A largely greasy, helical surface poses a problem of fit: a binder must cover its leucine and phenylalanine side chains while accommodating the charged residues beside them. The target here was phytoene synthase from Asticcacaulis, and the starting design was a 94-residue minibinder. The structures and binding outcomes described were all computed, not measured.

Target sequence: MSDDDVSVQNEDLILSSAFIDDPVKRADVRTLYAFFDTLREVPERITQPLMGEIRLRWWYEAVEEIMAGAPVRYHPLSAALEDMFGRYPLDGQMVLDLIEGQMVLLDKQPLSHKDALSLADRSEVLLARIAAQVLAPDADASALTEPMRYYALARLHAGQMIAPPTPLFDNLRHEAKAAFTRIPATLVPLAAHVALATDYARQAHNGPLKRRFKVFWAFLSGRL

Starting binder sequence: MKLLLEAIPFYFNLMADVEAAEADDDDDDDDDDDDEYDDALDEVADDAYDVLAYLAAARYGTYDPAILAAKTQKLLPSYPRFQPAKRRRRRRRR

The predicted pose of the binder on its target:
Amino acid sequence: MSDDDVSVQNEDLILSSAFIDDPVKRADVRTLYAFFDTLREVPERITQPLMGEIRLRWWYEAVEEIMAGAPVRYHPLSAALEDMFGRYPLDGQMVLDLIEGQMVLLDKQPLSHKDALSLADRSEVLLARIAAQVLAPDADASALTEPMRYYALARLHAGQMIAPPTPLFDNLRHEAKAAFTRIPATLVPLAAHVALATDYARQAHNGPLKRRFKVFWAFLSGRL
Amino acid sequence: MKLLLEAIPFYFNLMADVEAAEADDDDDDDDDDDDEYDDALDEVADDAYDVLAYLAAARYGTYDPAILAAKTQKLLPSYPRFQPAKRRRRRRRR
């Protein structure tokens, strides 16, 4: 059985993307998020790294075929990605790099800080830059980098995927807060969920009301 | 915007009512009706958040009252049906 009903699993991304007012662009960004969740499920579901590599390579080849104008592989996400490549000036190499970037998770070993930052740059940071091509391809997406690094490492830390010692989250937070104020308004919906990063870094649990308020307030105020 | 300032307490109170109703329903029964009730409450909270998110986004863009009306109407039938009704309290503790 295949997972034909693929949707965004990370609730944080649903909360943040709610601020995208164009319903077509919101759905397309959520398709990118569902694609990323699908890539992240590969290491979670496999017991042998070779099987995970085969599944990630399947996606890599699927995207290469879309970029080449070849017949699209049978999957709801590959059909949706083809439509998006037709609608937006997506950088296909960035999508390929996103897929390849997940390979490091296949051995399921906690990452050094250096490797976690490298993964963030090829994961949450890269995903946000791809989504920026949907929302506002002419806008400067560079200010998304530090917020997404902070969120990514906080999530990895909460999931026990960063080897000791605990990352210097105060430094990451300060850099993220400074950069967040420079994110163009059209791109802030891609980063509002970073408001939750401090809770993940502290391994704190919040109910849905607090999570909604934190994300809403970050968007409304323009501050982390 | 005056509309946003009035909407914030209203819709966050609605979301808080959902959280309170789910807390009342968190006994350890594995009843399918309870699962459907909690799913319906989650949808009300999600719809309320979507209204607020649209209002906030419209501060930086073009406000369309038809979009707001559609999101609000999606919420209205669900909210009265799933407003926290007092459930009959369980009398037995076993």

The binder initially met the target mainly through its first two helices, covering Phe19, Leu209, Phe213, Phe216 and Phe219 and forming a salt bridge with Arg212. Each trial was built on, and compared with, the best design so far.

Trial 1 combined F12L and E19D, and the predicted result was a gain in binding. In helix 1, binder Phe12 had contacted target Leu209, Arg212, Phe213 and Phe216, whereas Leu12 kept only Phe213. Position 19 went from grazing target residues 207–209 to grazing Lys210. The pose shifted: helix 2 lost contacts with target Ala18 and Asp21, but binder Leu4 reached Phe216, and binder Tyr11 packed against Leu209 and hydrogen-bonded to its backbone. This reseating may explain the gain, though neither edit was isolated. Both were carried forward.

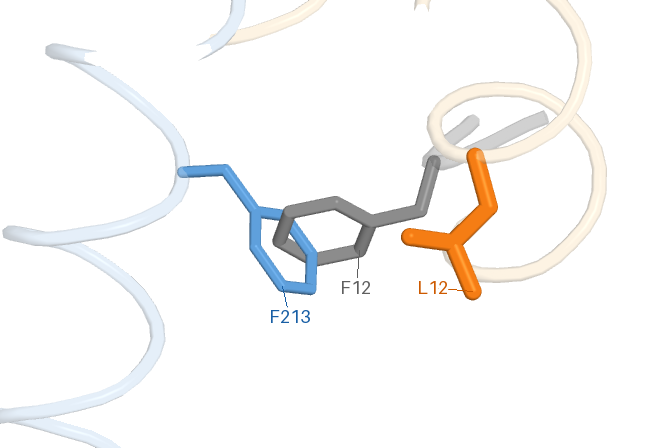
F12L near target Phe213, with the old binder laid onto the new pose, the old side chain gray, the new one orange and target residues blue. Throughout, dashed lines are the polar contacts of just the one model drawn; the description keeps to bonds found in a majority of the models.

Trial 2 set L14Y, D46N and L52V against the best design so far, which kept a large predicted advantage. The variant had no reliable pose. Binder Leu14 and Leu52 had covered target Leu209 and Phe216, and Asp46 had paired with Arg212, so altered packing or the lost charge could have been responsible.

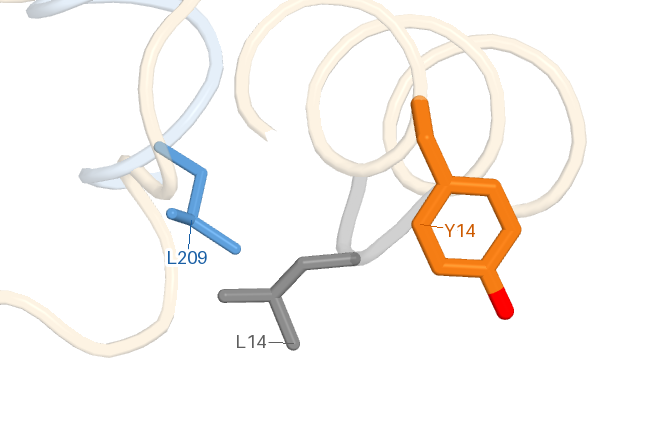
L14Y near target Leu209, overlaid on the earlier pose.

The trial 3 variant, carrying L14V and L41F, was predicted to be a far weaker binder. Both binder leucines had touched target Leu209, and Leu41 in helix 2 also met Pro208. The replacements remained hydrophobic, yet no placement was convincing, suggesting that shape mattered here too.

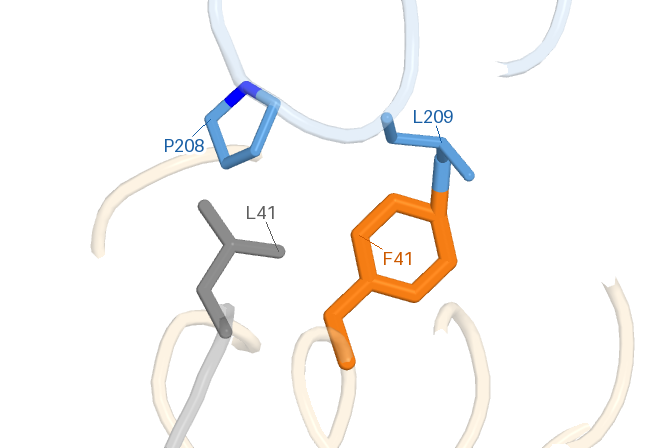
L41F near target Pro208 and Leu209.

Following D46E alone, in trial 4, predicted binding fell sharply and the pose became uncertain. Binder Asp46 had bridged to target Arg212 while lying near the like charge of target Glu11. Glutamate keeps the charge but reaches further, which may have upset that balance in this sequence context.

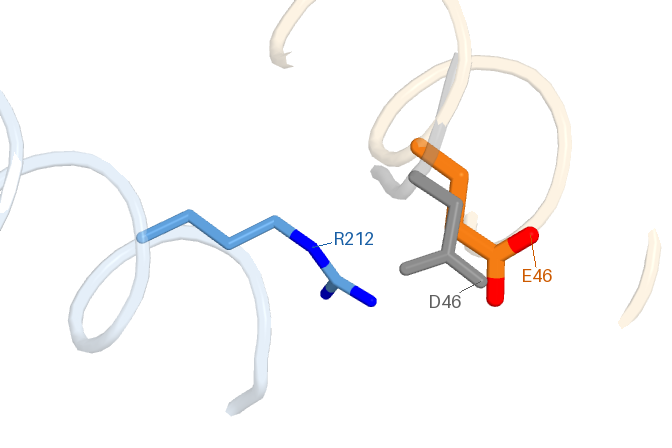
D46E near target Arg212.

Introducing L52F and A56N in trial 5 greatly weakened predicted binding, leaving no dependable pose. In helix 2, binder Leu52 had rested on target Phe216, and Ala56 among Phe19, Phe216 and Phe219. A bulkier ring or a polar amide may have fitted this aromatic cluster poorly.

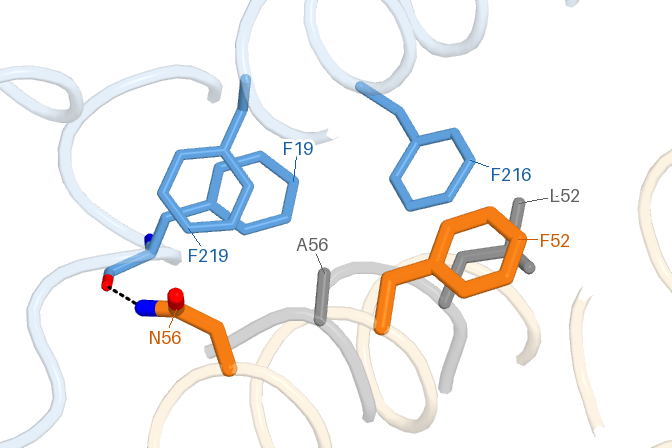
L52F and A56N near target Phe19, Phe216 and Phe219.

Trial 6, with I8T, Y49F and R59L, came out far behind in the predictions and could not be placed with confidence. Binder Ile8 had contacted target Phe216, and Arg59 had contacted Leu220. Binder Tyr49 had packed against target Leu15, Phe19 and Arg212 and hydrogen-bonded to the Leu15 backbone. With all three changed, the cause was unresolved.

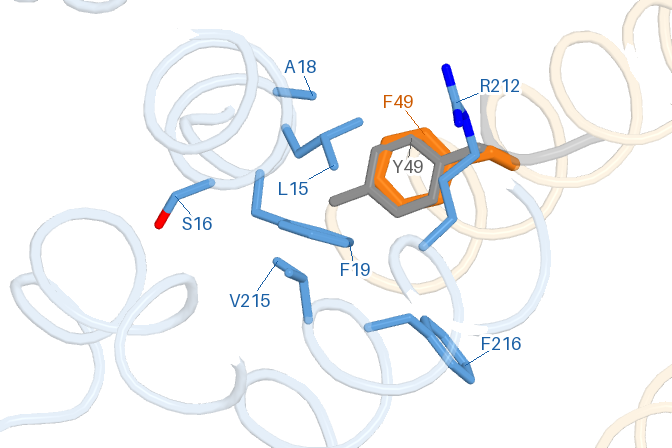
Y49F near target Leu15, Phe19 and Arg212.

For M15F, D19R and L41V in trial 7, the prediction was a large loss, without a settled pose. Binder Met15 had lain across target Leu209, Lys210 and Phe213, where a rigid ring might fit less well. Arginine at binder position 19 could have repelled Lys210, and Val41 offered less reach toward Pro208 and Leu209.

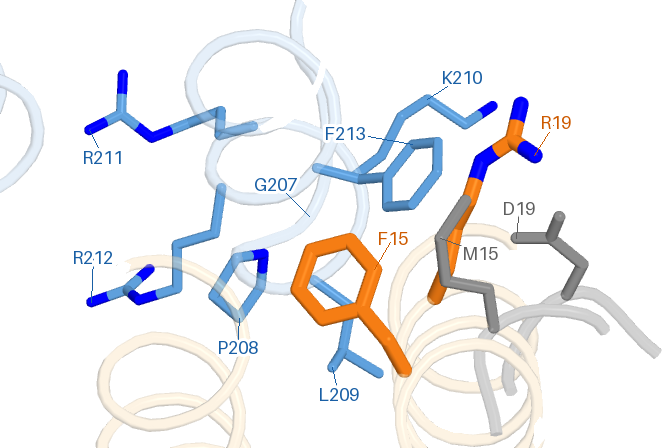
M15F and D19R near target Leu209, Lys210 and Phe213, overlaid on the earlier pose.

Trial 8 compared I8T alone with the best design so far, and the predictions heavily favored the latter. The variant lacked a credible pose. Threonine is smaller and more polar than isoleucine, so binder position 8 probably needed its hydrophobic contact with target Phe216. This edit could by itself have accounted for trial 6.

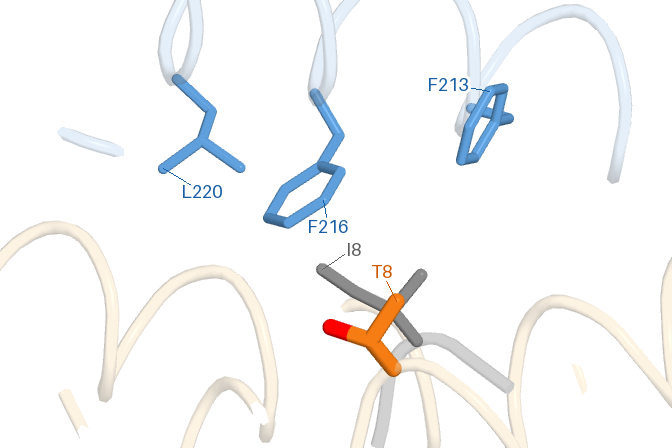
I8T near target Phe213, Phe216 and Leu220.

The trial 9 variant, with D34T, D46E and Y60P, was a much weaker binder by prediction, with no clear placement. Binder Asp34 had made no stable target contact, and D46E had already been unfavorable alone. Proline removed the ring that binder Tyr60 laid against target Phe219 and may also have distorted helix 2.

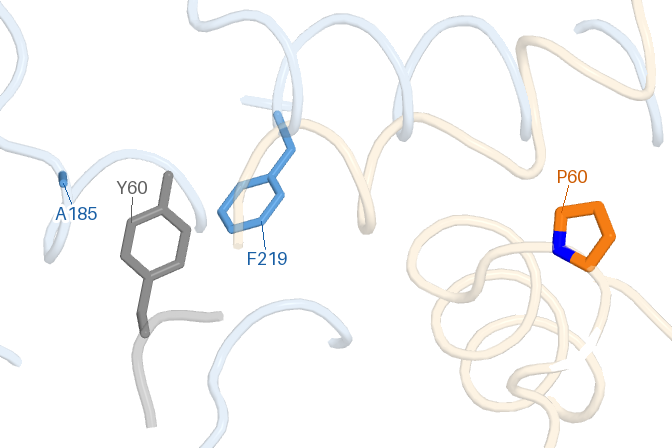
Y60P near target Ala185 and Phe219, overlaid on the earlier pose.

After A45E and Y49Q in trial 10, the binder was expected to bind far more weakly, and its position was unresolved. Binder Ala45 had sat against target Pro208, Leu209 and Arg212. A charged side chain there, or losing the Tyr49 ring from target Leu15 and Phe19, plausibly disrupted nonpolar packing.

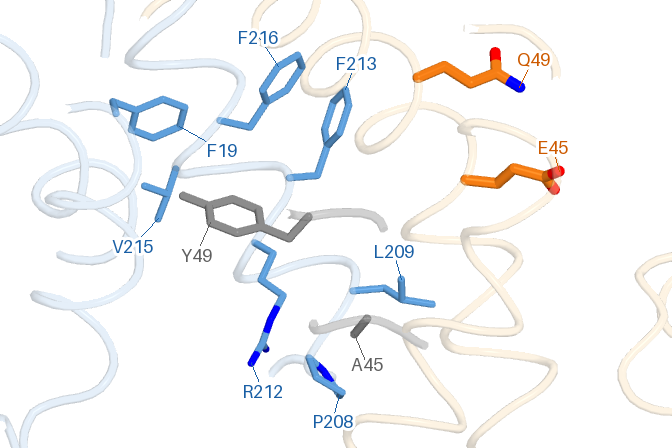
A45E and Y49Q near target Phe19, Pro208, Leu209 and Arg212, overlaid on the earlier pose.

Adding A56R and A57P in trial 11 caused a steep drop in predicted binding, and no trustworthy pose emerged. Both binder alanines had touched target Phe19. Arginine brought bulk and charge to the aromatic cluster, while proline removed a backbone hydrogen-bond donor from helix 2. Either could have been damaging.

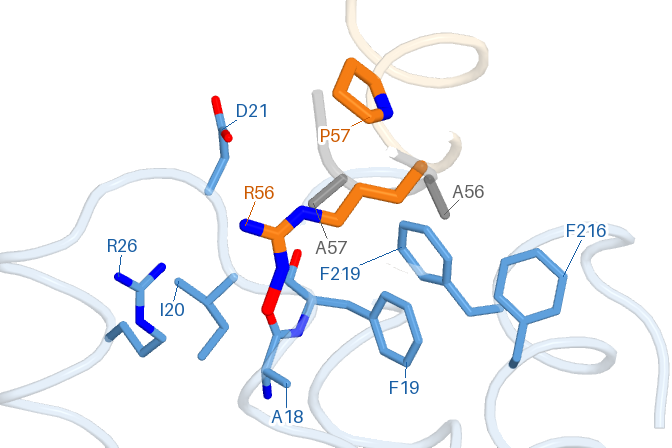
A56R and A57P near target Phe19, Phe216 and Phe219.

Trial 12, with D26G, D46E and Y49F, came out ahead in predicted binding. Binder Phe49 lost the hydrogen bond to target Leu15 but kept the packing of tyrosine and added target Ala18. Glu46 only brushed Arg212, having lost both the salt bridge and the close approach to target Glu11. Loop position 26 made no lasting contact before or after. Because D46E alone had been unfavorable, its effect apparently depended on the accompanying edits. Better nonpolar packing may have helped, but no single edit could be credited. All three were kept.

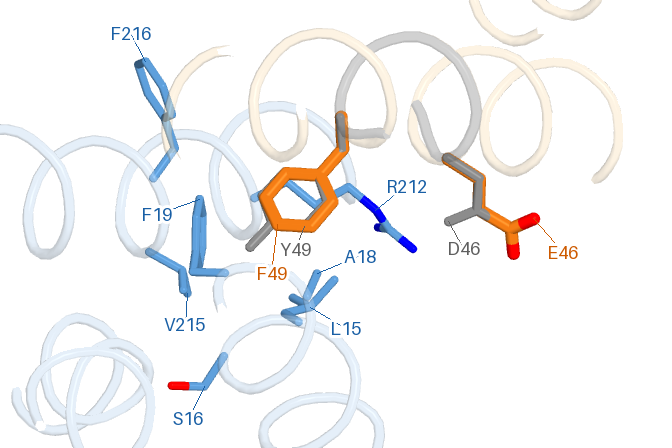
Y49F and D46E near target Leu15, Ala18, Phe19 and Arg212.

The predicted verdict on A45W and E46Y in trial 13 was a large loss, with no reliable binding geometry. Binder Glu46 had made little contact, but Ala45 lay against target Pro208, Leu209 and Arg212, where tryptophan probably lacked room.

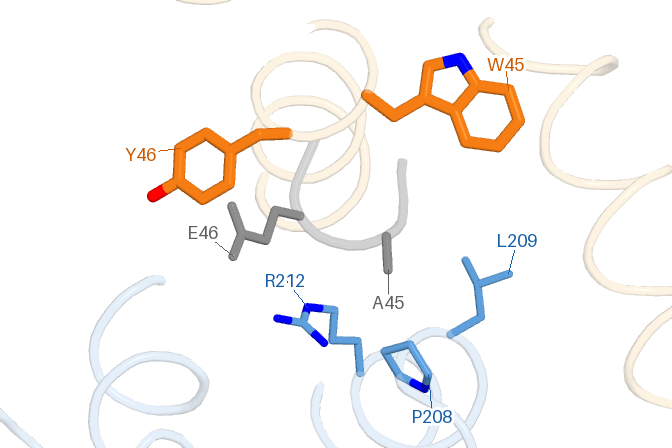
A45W and E46Y near target Pro208, Leu209 and Arg212, overlaid on the earlier pose.

In trial 14, D19S, D42Q and F49M left the best design so far with a wide predicted lead. The variant found no convincing pose. Binder Asp19 by then had no persistent contact, and Asp42 only skimmed target Pro208. Losing the Phe49 ring was thus a plausible cause, although two negative charges were also removed.

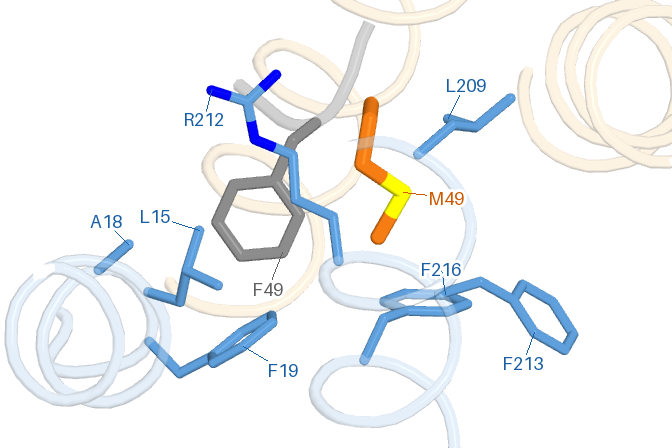
F49M near target Leu15, Ala18, Phe19 and Arg212.

The P80D variant of trial 15 was predicted to be the stronger binder. Position 80, in binder helix 3, had no steady contact with the target as either residue, and the only interface change was that binder Ala45 lost contact with target Arg212. The contacts did not explain the gain. The edit was retained.

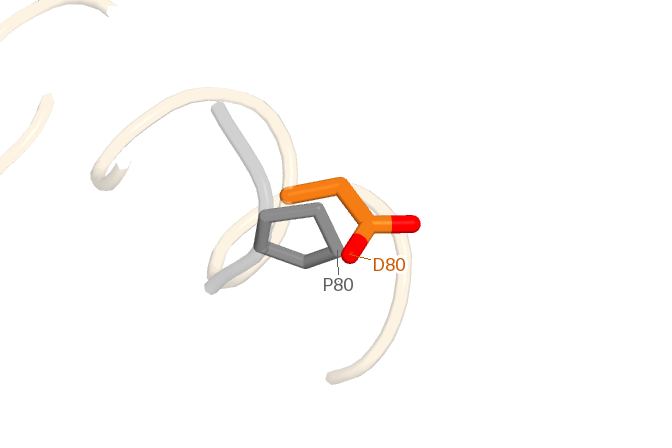
P80D, with no target residue close enough to draw.

Following L12W, L14F and M15F in trial 16, predicted binding was far weaker and the pose indeterminate. These helix 1 residues of the binder had together covered target Leu209, Lys210 and Phe213. Three aromatic rings may have crowded a surface that aliphatic side chains had fitted.

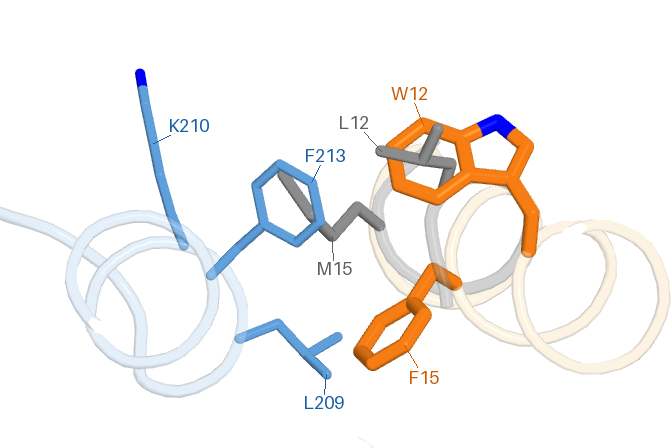
L12W and M15F near target Leu209, Lys210 and Phe213, overlaid on the earlier pose.

The best design overall came from trial 15 and carried F12L, E19D, D26G, D46E, Y49F and P80D. Its predicted binding was far better than that of the starting design, and its interface was modelled with confidence.

Final binder sequence: MKLLLEAIPFYLNLMADVDAAEADDGDDDDDDDDDEYDDALDEVAEDAFDVLAYLAAARYGTYDPAILAAKTQKLLPSYDRFQPAKRRRRRRRR

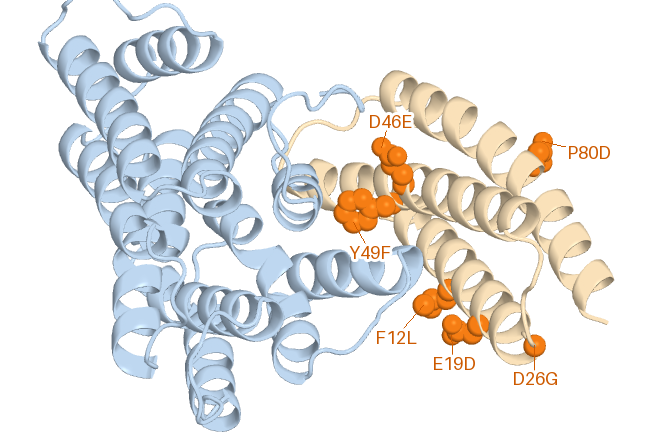
The final complex, with the target pale blue, the binder pale orange and side chains that differ from the start as orange spheres.

For this target, the predictions favored closely fitted hydrophobic side chains on two binder helices. On helix 1, Leu4 and Ile8 covered target Phe216, while Tyr11, Leu12, Leu14, Met15 and Val18 covered the Leu209–Phe213 patch, with Tyr11 adding a backbone hydrogen bond. On helix 2, the favored arrangement placed Leu41 and a small Ala45 at target Pro208 and Leu209, an aromatic ring at position 49 against target Leu15 and Phe19, and Leu52 on Phe216. Alanines at binder positions 53, 56 and 57 lay close against target Phe19, and Tyr60 met Phe219. The Arg212 salt bridge was dispensable in the final context.

The predictions argued most directly against making binder Ile8 smaller and more polar. They also disfavored bulky or polar replacements for Ala45 and Ala56, loss of the ring at 49, added aromatic bulk at 14 and 15, and prolines in helix 2, although those edits were tested only in combinations.